The target is the small subunit of an NAD(P)H-dependent nitrite reductase from Pseudomonadota, or possibly one domain of it.

Target sequence: MTEWVKVCSKSELPDDSGVGALVHGHQIALFYQAELDRVFAIDNHDPVMDANVICHGIIGDLKGQWVVASPLLKQHYNLETGQCLEKSELRLRVWPVRVCQDQIEVQWAGA

The starting binder, a 113-residue nanobody: QVQLQESGGGLVQAGGSLRLSCAASGNISSLNLMGWYRQAPGKEREFVAAINRRGKTKYADSVKGRFTISRDNAKNTVYLQMNSLKPEDTAVYYCASIIGGYWGQGTQVTVSS

The predicted pose of the binder on its target:
Amino acid sequence: MTEWVKVCSKSELPDDSGVGALVHGHQIALFYQAELDRVFAIDNHDPVMDANVICHGIIGDLKGQWVVASPLLKQHYNLETGQCLEKSELRLRVWPVRVCQDQIEVQWAGA
Amino acid sequence: QVQLQESGGGLVQAGGSLRLSCAASGNISSLNLMGWYRQAPGKEREFVAAINRRGKTKYADSVKGRFTISRDNAKNTVYLQMNSLKPEDTAVYYCASIIGGYWGQGTQVTVSS
């Protein structure tokens, strides 16, 4: 079963900042990139650090690919696919995101 | 391949200033997002400041208003101006290519009381 879950307003996402959100008990990191006018939703849990820290990461463009760098730059994850750039076996979960009337919604499909 | 070399560290009294430089070599066109991190003895490395290619900046709360990051793209160099230094700013300061995942070797900053 899929649903669109209201998470926060777009105004609560400062430019290039990561915000953690709780959706059905799962921590999701949200990033707003102002130059693209895009919101990304990715798992907040970094399996390498075994901690909910991705929202403290920093996003940037790598040759047309937007990535989040983990807080100590140990891992980089593609914001559209979740693919770890350093370890091909690692992939973070990503969610579809939309903005409806200034509300950010994440498409939740459950487990 | 990117090589990062910091300079400008040293010993300074509290309230003083230092300016750190980071010279980048190699394919610096991929150095879209550059930054400074620091590590005090017995602590984990922490974020200090970042600057993108267009000059947009981000700072840790602990240094906001006292530190200024800047870059000179023609010289492939990133700077950290540190004013109103405090003993708690004592650390090894590292330049980083944030998205490239490259670190410099670090430069020691020691702020005496």

The target's site comprises strand residues Gln33, Ile58 to Leu62, Val67, Ala69 and His76, and loop residues Asp15 to Ser17, Glu35, Lys63, Leu72 and Leu73. Numbering runs sequentially along each chain, without an antibody scheme. All structures and binding effects are computed, not measured, and may be mistaken. Each step edits the working design, the best so far, and is compared with it.

## Step 1: S30G+K58H

S30G+K58H removes a small side chain from the binder's CDR1 loop and swaps a CDR2 lysine for histidine. The starting design has no reliable docking position, so neither old residue has assignable contacts. The variant underperforms in silico. Its placement is also uncertain, leaving no structural explanation.

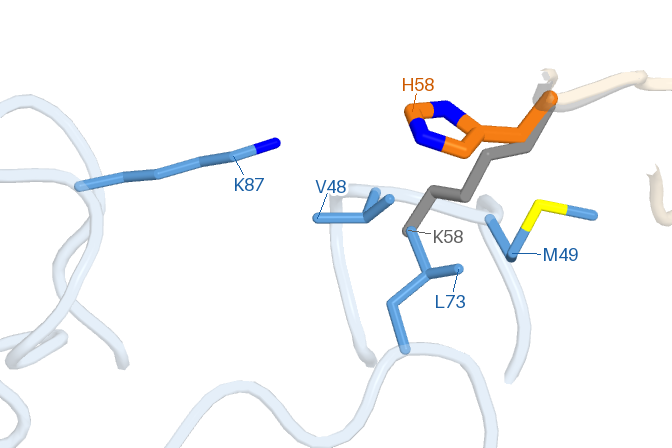
K58H near target Val48, Met49, Leu73 and Lys87, with the old binder overlaid on the new pose; old side chains are gray, new ones orange and target residues blue. The close-ups each come from a single predicted structure, whose polar contacts are dashed; the text goes by what most predictions agree on, which may be fewer bonds.

## Step 2: R54N+K58D

R54N+K58D takes two positive charges from CDR2 and adds a negative one, at positions with no established partners. In silico, the pair underperforms the starting design. No dependable pose emerges to show why.

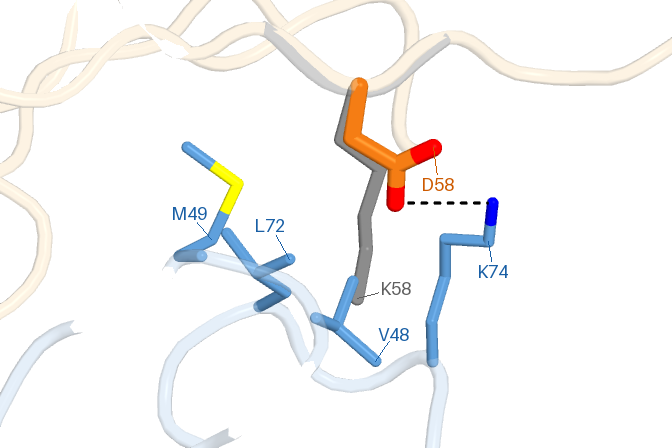
K58D near target Val48, Met49, Leu72 and Lys74, with the old binder overlaid on the new pose.

## Step 3: A96H

A96H enlarges an alanine, with no known target contact, at the base of CDR3. This edit underperforms in silico, and the binding mode remains unresolved. The position may have little room for a ring.

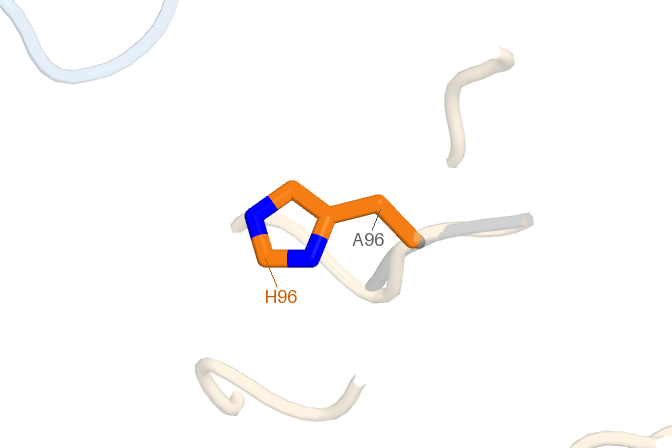
A96H, with the old binder overlaid on the new pose and no target residue close enough to draw.

## Step 4: N32R+K56P

N32R+K56P adds a positive charge to CDR1 and replaces a CDR2 lysine with rigid proline. Neither original residue has defined contacts. The result underperforms in silico, again without a trustworthy pose to interpret, and the starting sequence remains the working design.

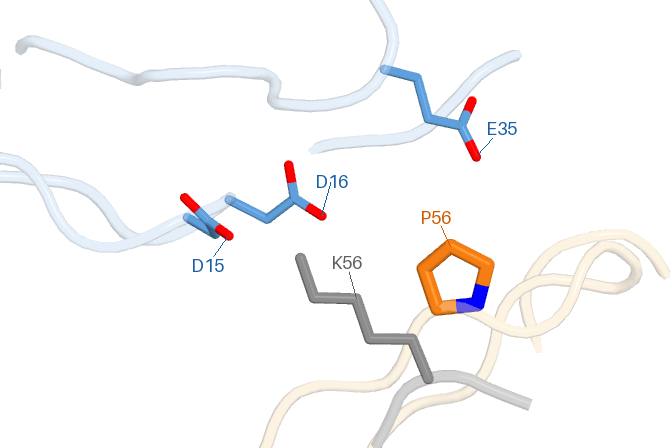
K56P with target Asp15, Asp16 and Glu35.

## Step 5: S29T+I99L

S29T+I99L adds a methyl group in CDR1 and moves a side-chain branch one carbon outward in CDR3, at two residues with no contacts yet established. The variant outperforms in silico by a large margin and becomes the working design.

The nanobody now has a defined pose. Its Thr29 rests against target Leu62 and Lys63, while its Leu99 packs against Gly60 and Leu62 and makes a backbone hydrogen bond to His76. Leucine may fit over the exposed backbone at Gly60 better than isoleucine does, although the two edits' contributions cannot be separated.

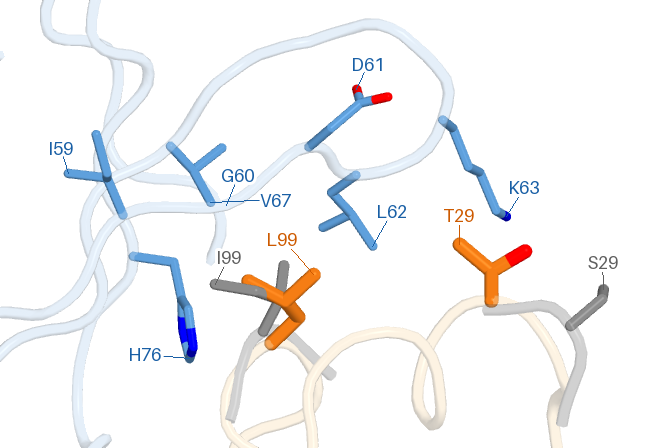
S29T+I99L with target Ile59 to Lys63, Val67 and His76.

## Step 6: S30L

S30L puts a hydrophobic side chain in place of a CDR1 serine that has no consistent target contact. It outperforms the working design in silico and is kept.

The new Leu30 only grazes target Leu62, while binder Thr29 loses its packing with Leu62 and framework Trp103 loses target Leu72. These contacts do not readily explain the gain.

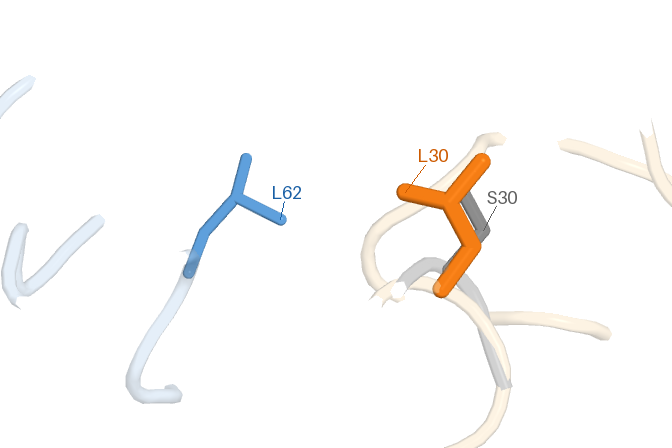
S30L with target Leu62.

## Step 7: L99F+G100A

L99F+G100A enlarges two adjacent CDR3 residues. Leu99 contacts target Gly60, Leu62 and His76, and Gly100 brushes His76. The pair underperforms heavily in silico.

The pose is no longer reliable. The aromatic ring may be too bulky, or the loop may need glycine's backbone freedom at position 100.

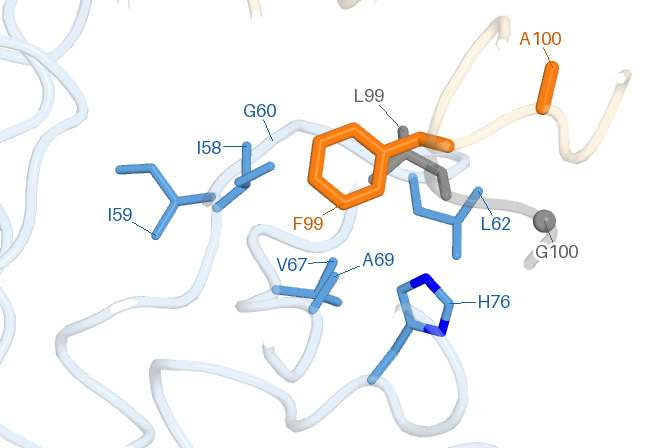
L99F+G100A with target Ile58 to Gly60, Leu62, Val67, Ala69 and His76.

## Step 8: K58L+L99R

K58L+L99R removes a charge from CDR2 and adds one to CDR3. Binder Lys58 lightly touches target Asp16, Ser17, Gly57 and Ile58, and Leu99 sits on Gly60 and Leu62. In silico, this variant underperforms by a wide margin.

It cannot be docked with confidence. Arginine would bring charge to a largely nonpolar patch, and leucine cannot offer lysine's polar interactions; either could be responsible.

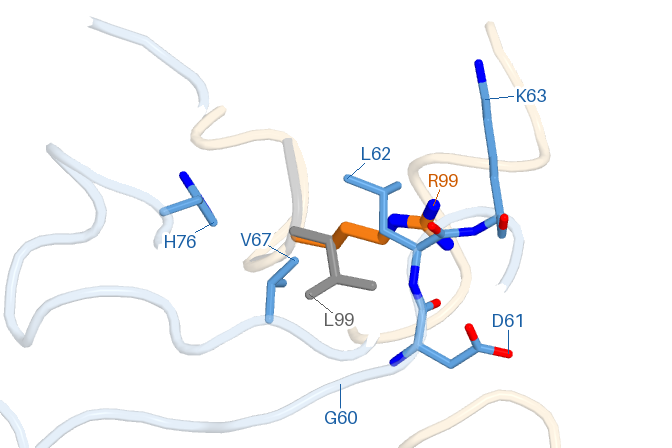
L99R overlaid on the earlier pose, with target Gly60 to Lys63, Val67 and His76.

## Step 9: L99Y+G101E

L99Y+G101E replaces the leucine lying on target Gly60 and Leu62, along with a CDR3 glycine that skims Leu73 and His76. The combination strongly underperforms in silico.

No clear binding mode survives. Tyrosine may crowd the leucine's space, while glutamate would place a charge near the hydrophobic target Leu73.

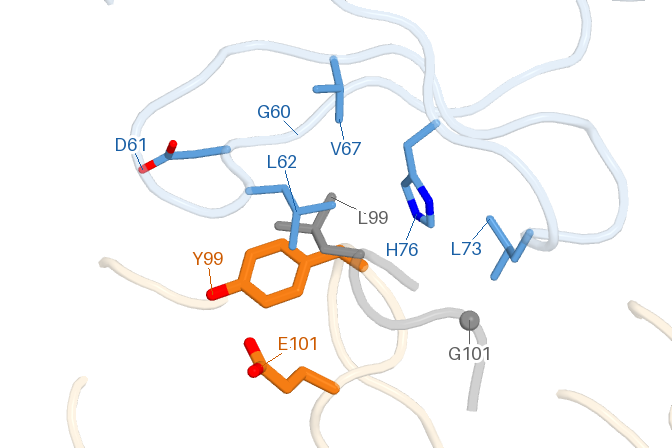
L99Y+G101E with target Gly60 to Leu62, Val67, Leu73 and His76.

## Step 10: L99S+G101Y

L99S+G101Y shrinks the side chain covering target Gly60 and Leu62 and puts a large ring where Gly101 lightly meets Leu73 and His76. It underperforms in silico, and the drop is large.

Placement again becomes uncertain. Serine probably covers too little nonpolar surface, though the loss of glycine could also distort the loop.

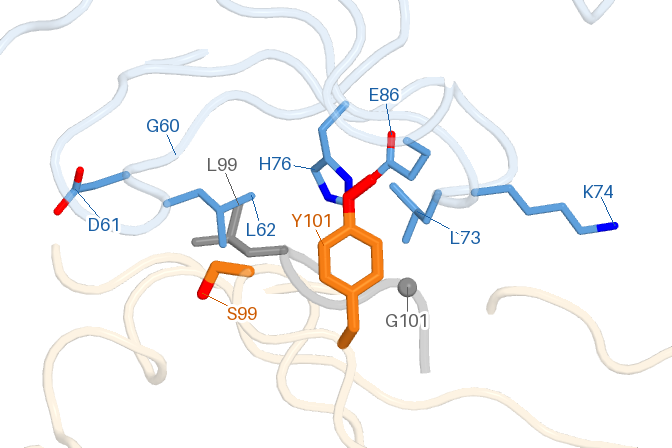
L99S+G101Y with target Gly60 to Leu62, Leu73, Lys74, His76 and Glu86.

## Step 11: L99E

L99E changes only the leucine that packs against target Gly60 and Leu62 and bonds through its backbone to His76. The variant underperforms severely in silico, so the working design stays that of step 6.

This edit alone is enough to lose the defined pose. Burying a carboxylate against nonpolar groups is costly, which suggests that position 99 needs a hydrophobic side chain.

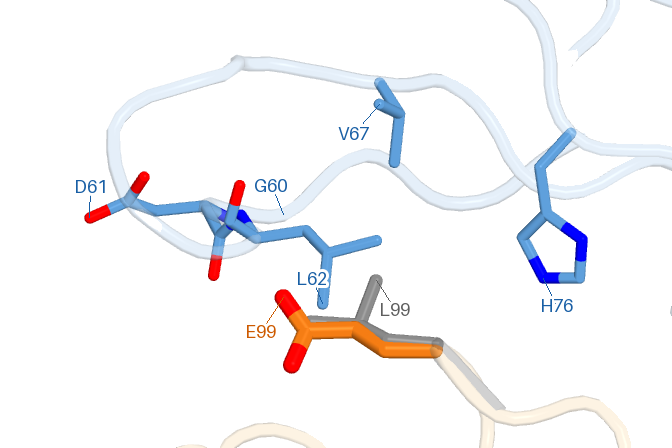
L99E overlaid on the earlier pose, with target Gly60 to Leu62, Val67 and His76.

## Step 12: N27E+R54P

N27E+R54P alters CDR1 Asn27, which has no persistent target contact, and CDR2 Arg54, which forms a salt bridge with target Glu35. The pair outperforms in silico, and both edits carry forward.

Glu27 forms a salt bridge with target Lys63. Pro54 makes no lasting contact, but binder Lys56 now packs against Glu35 and pairs with its charge. The design thus appears to gain one ion pair while lysine takes over another, although neither edit is tested alone.

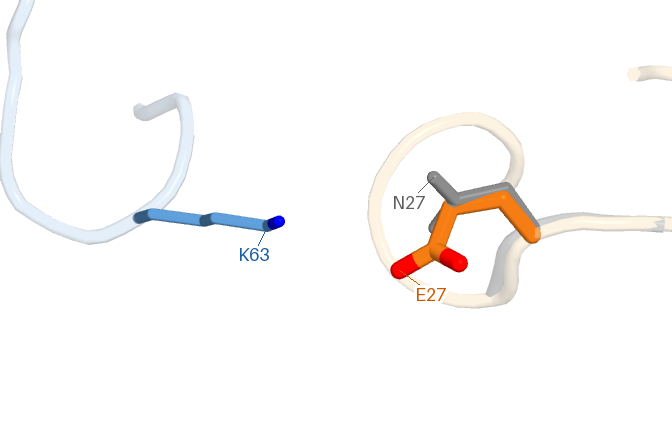
N27E with target Lys63.

## Step 13: K56W+A96F

K56W+A96F introduces two aromatic residues. Lys56 forms salt bridges with target Asp15, Asp16 and Glu35, while Ala96 makes slight contact with Leu73. The variant markedly underperforms in silico.

Confidence in the pose collapses. Tryptophan cannot balance the three acidic side chains, and phenylalanine may overfill the base of CDR3.

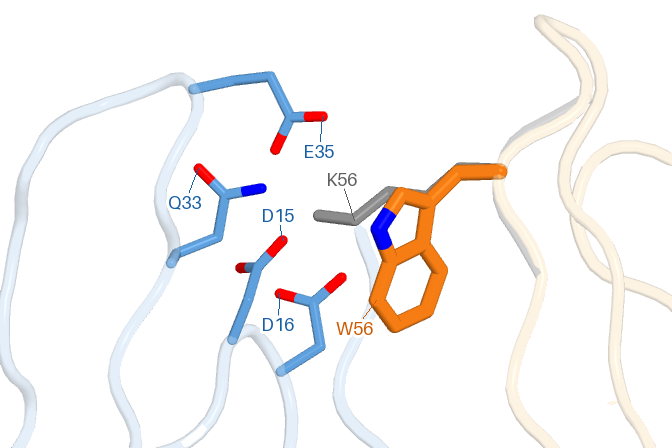
K56W overlaid on the earlier pose, with target Asp15, Asp16, Gln33 and Glu35.

## Step 14: A96P

A96P replaces the alanine at the edge of target Leu73. In silico, this single edit underperforms by a large margin.

Pro96 does pack against Leu73, but the pose shifts and binder Glu27 loses its salt bridge to target Lys63. Proline restricts the backbone and lacks an amide hydrogen, so it may disturb the strand leading into CDR3. One closer contact does not make up for the wider change.

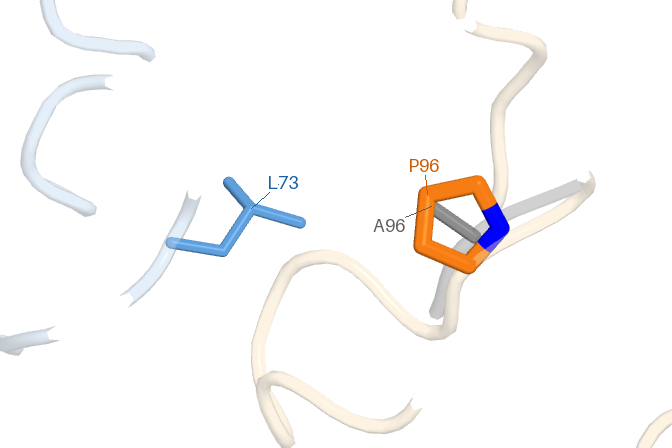
A96P with target Leu73.

## Step 15: K56R+I98F

K56R+I98F changes the lysine paired with target Asp15, Asp16 and Glu35, and a CDR3 isoleucine that packs against Ile58 and Leu73 and hydrogen-bonds through its backbone to His76. The pair underperforms sharply in silico.

There is no dependable pose, even though charge and hydrophobic character are both conserved. Shape probably matters at one or both positions, but arginine cannot be judged apart from phenylalanine.

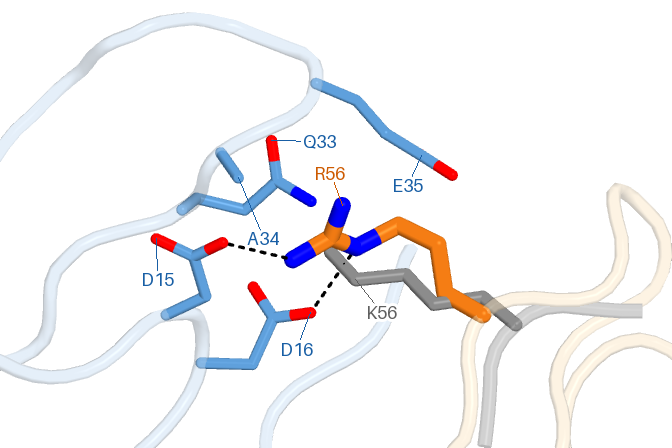
K56R with target Asp15, Asp16, Gln33, Ala34 and Glu35.

## Step 16: T29H+L99M

T29H+L99M replaces Thr29, which rests against target Lys63, and Leu99, which at this stage packs against Gly60 and bonds to His76. The variant outperforms the working design in silico and replaces it.

His29 keeps the Lys63 contact. Met99 retains both of leucine's interactions and also reaches target Val67, while binder Lys58 gains packing with target Ile58. Methionine's flexible, unbranched chain may extend the nonpolar contact without a ring's bulk, though His29 could share the credit.

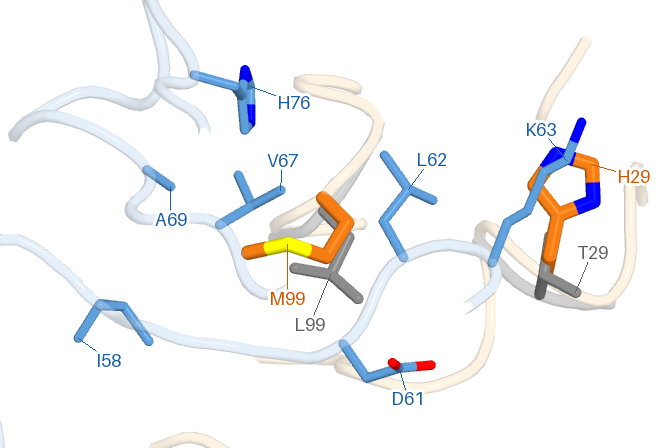
T29H+L99M with target Ile58, Asp61 to Lys63, Val67, Ala69 and His76.

## What the target favors

The best design comes from step 16 and carries N27E+S29H+S30L+R54P+I99M relative to the start. It far outperforms the starting design in silico, and its interface is predicted with confidence.

Final sequence: QVQLQESGGGLVQAGGSLRLSCAASGEIHLLNLMGWYRQAPGKEREFVAAINRPGKTKYADSVKGRFTISRDNAKNTVYLQMNSLKPEDTAVYYCASIMGGYWGQGTQVTVSS

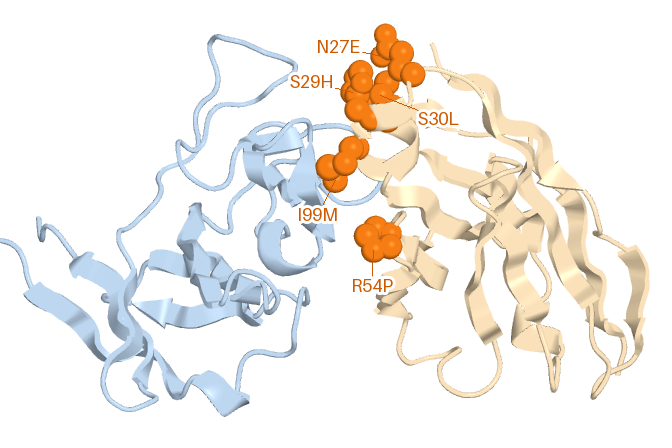
The final complex, with the target pale blue, the binder pale orange and side chains that differ from the start as orange spheres.

The predictions favor a hydrophobic core with charge pairing around it. In CDR3, Ile98 packs against target Ile58 and Leu73, position 99 suits methionine or leucine over target Gly60, and both backbones hydrogen-bond to His76. Framework residues extend this core, with Tyr37 on target Leu73, Phe47 on Ile58, and Trp103 on Leu72 and Leu73.

In CDR2, the models favor lysine at 56, facing target Asp15, Asp16 and Glu35, and at 58, hydrogen-bonding to Ser17 and lying against Ile58. In CDR1, histidine or threonine at 29 packs against target Lys63, and leucine is preferred to serine at 30. Glutamate at 27 can pair with Lys63, though that bridge is not among the final design's main contacts.

The clearest choices to avoid, each tested alone, are glutamate at 99 and proline or histidine at 96. On evidence from paired edits only, the predictions also disfavor an aromatic residue at 98 or 99, serine or arginine at 99, and replacement of Lys56, Lys58, Gly100 or Gly101.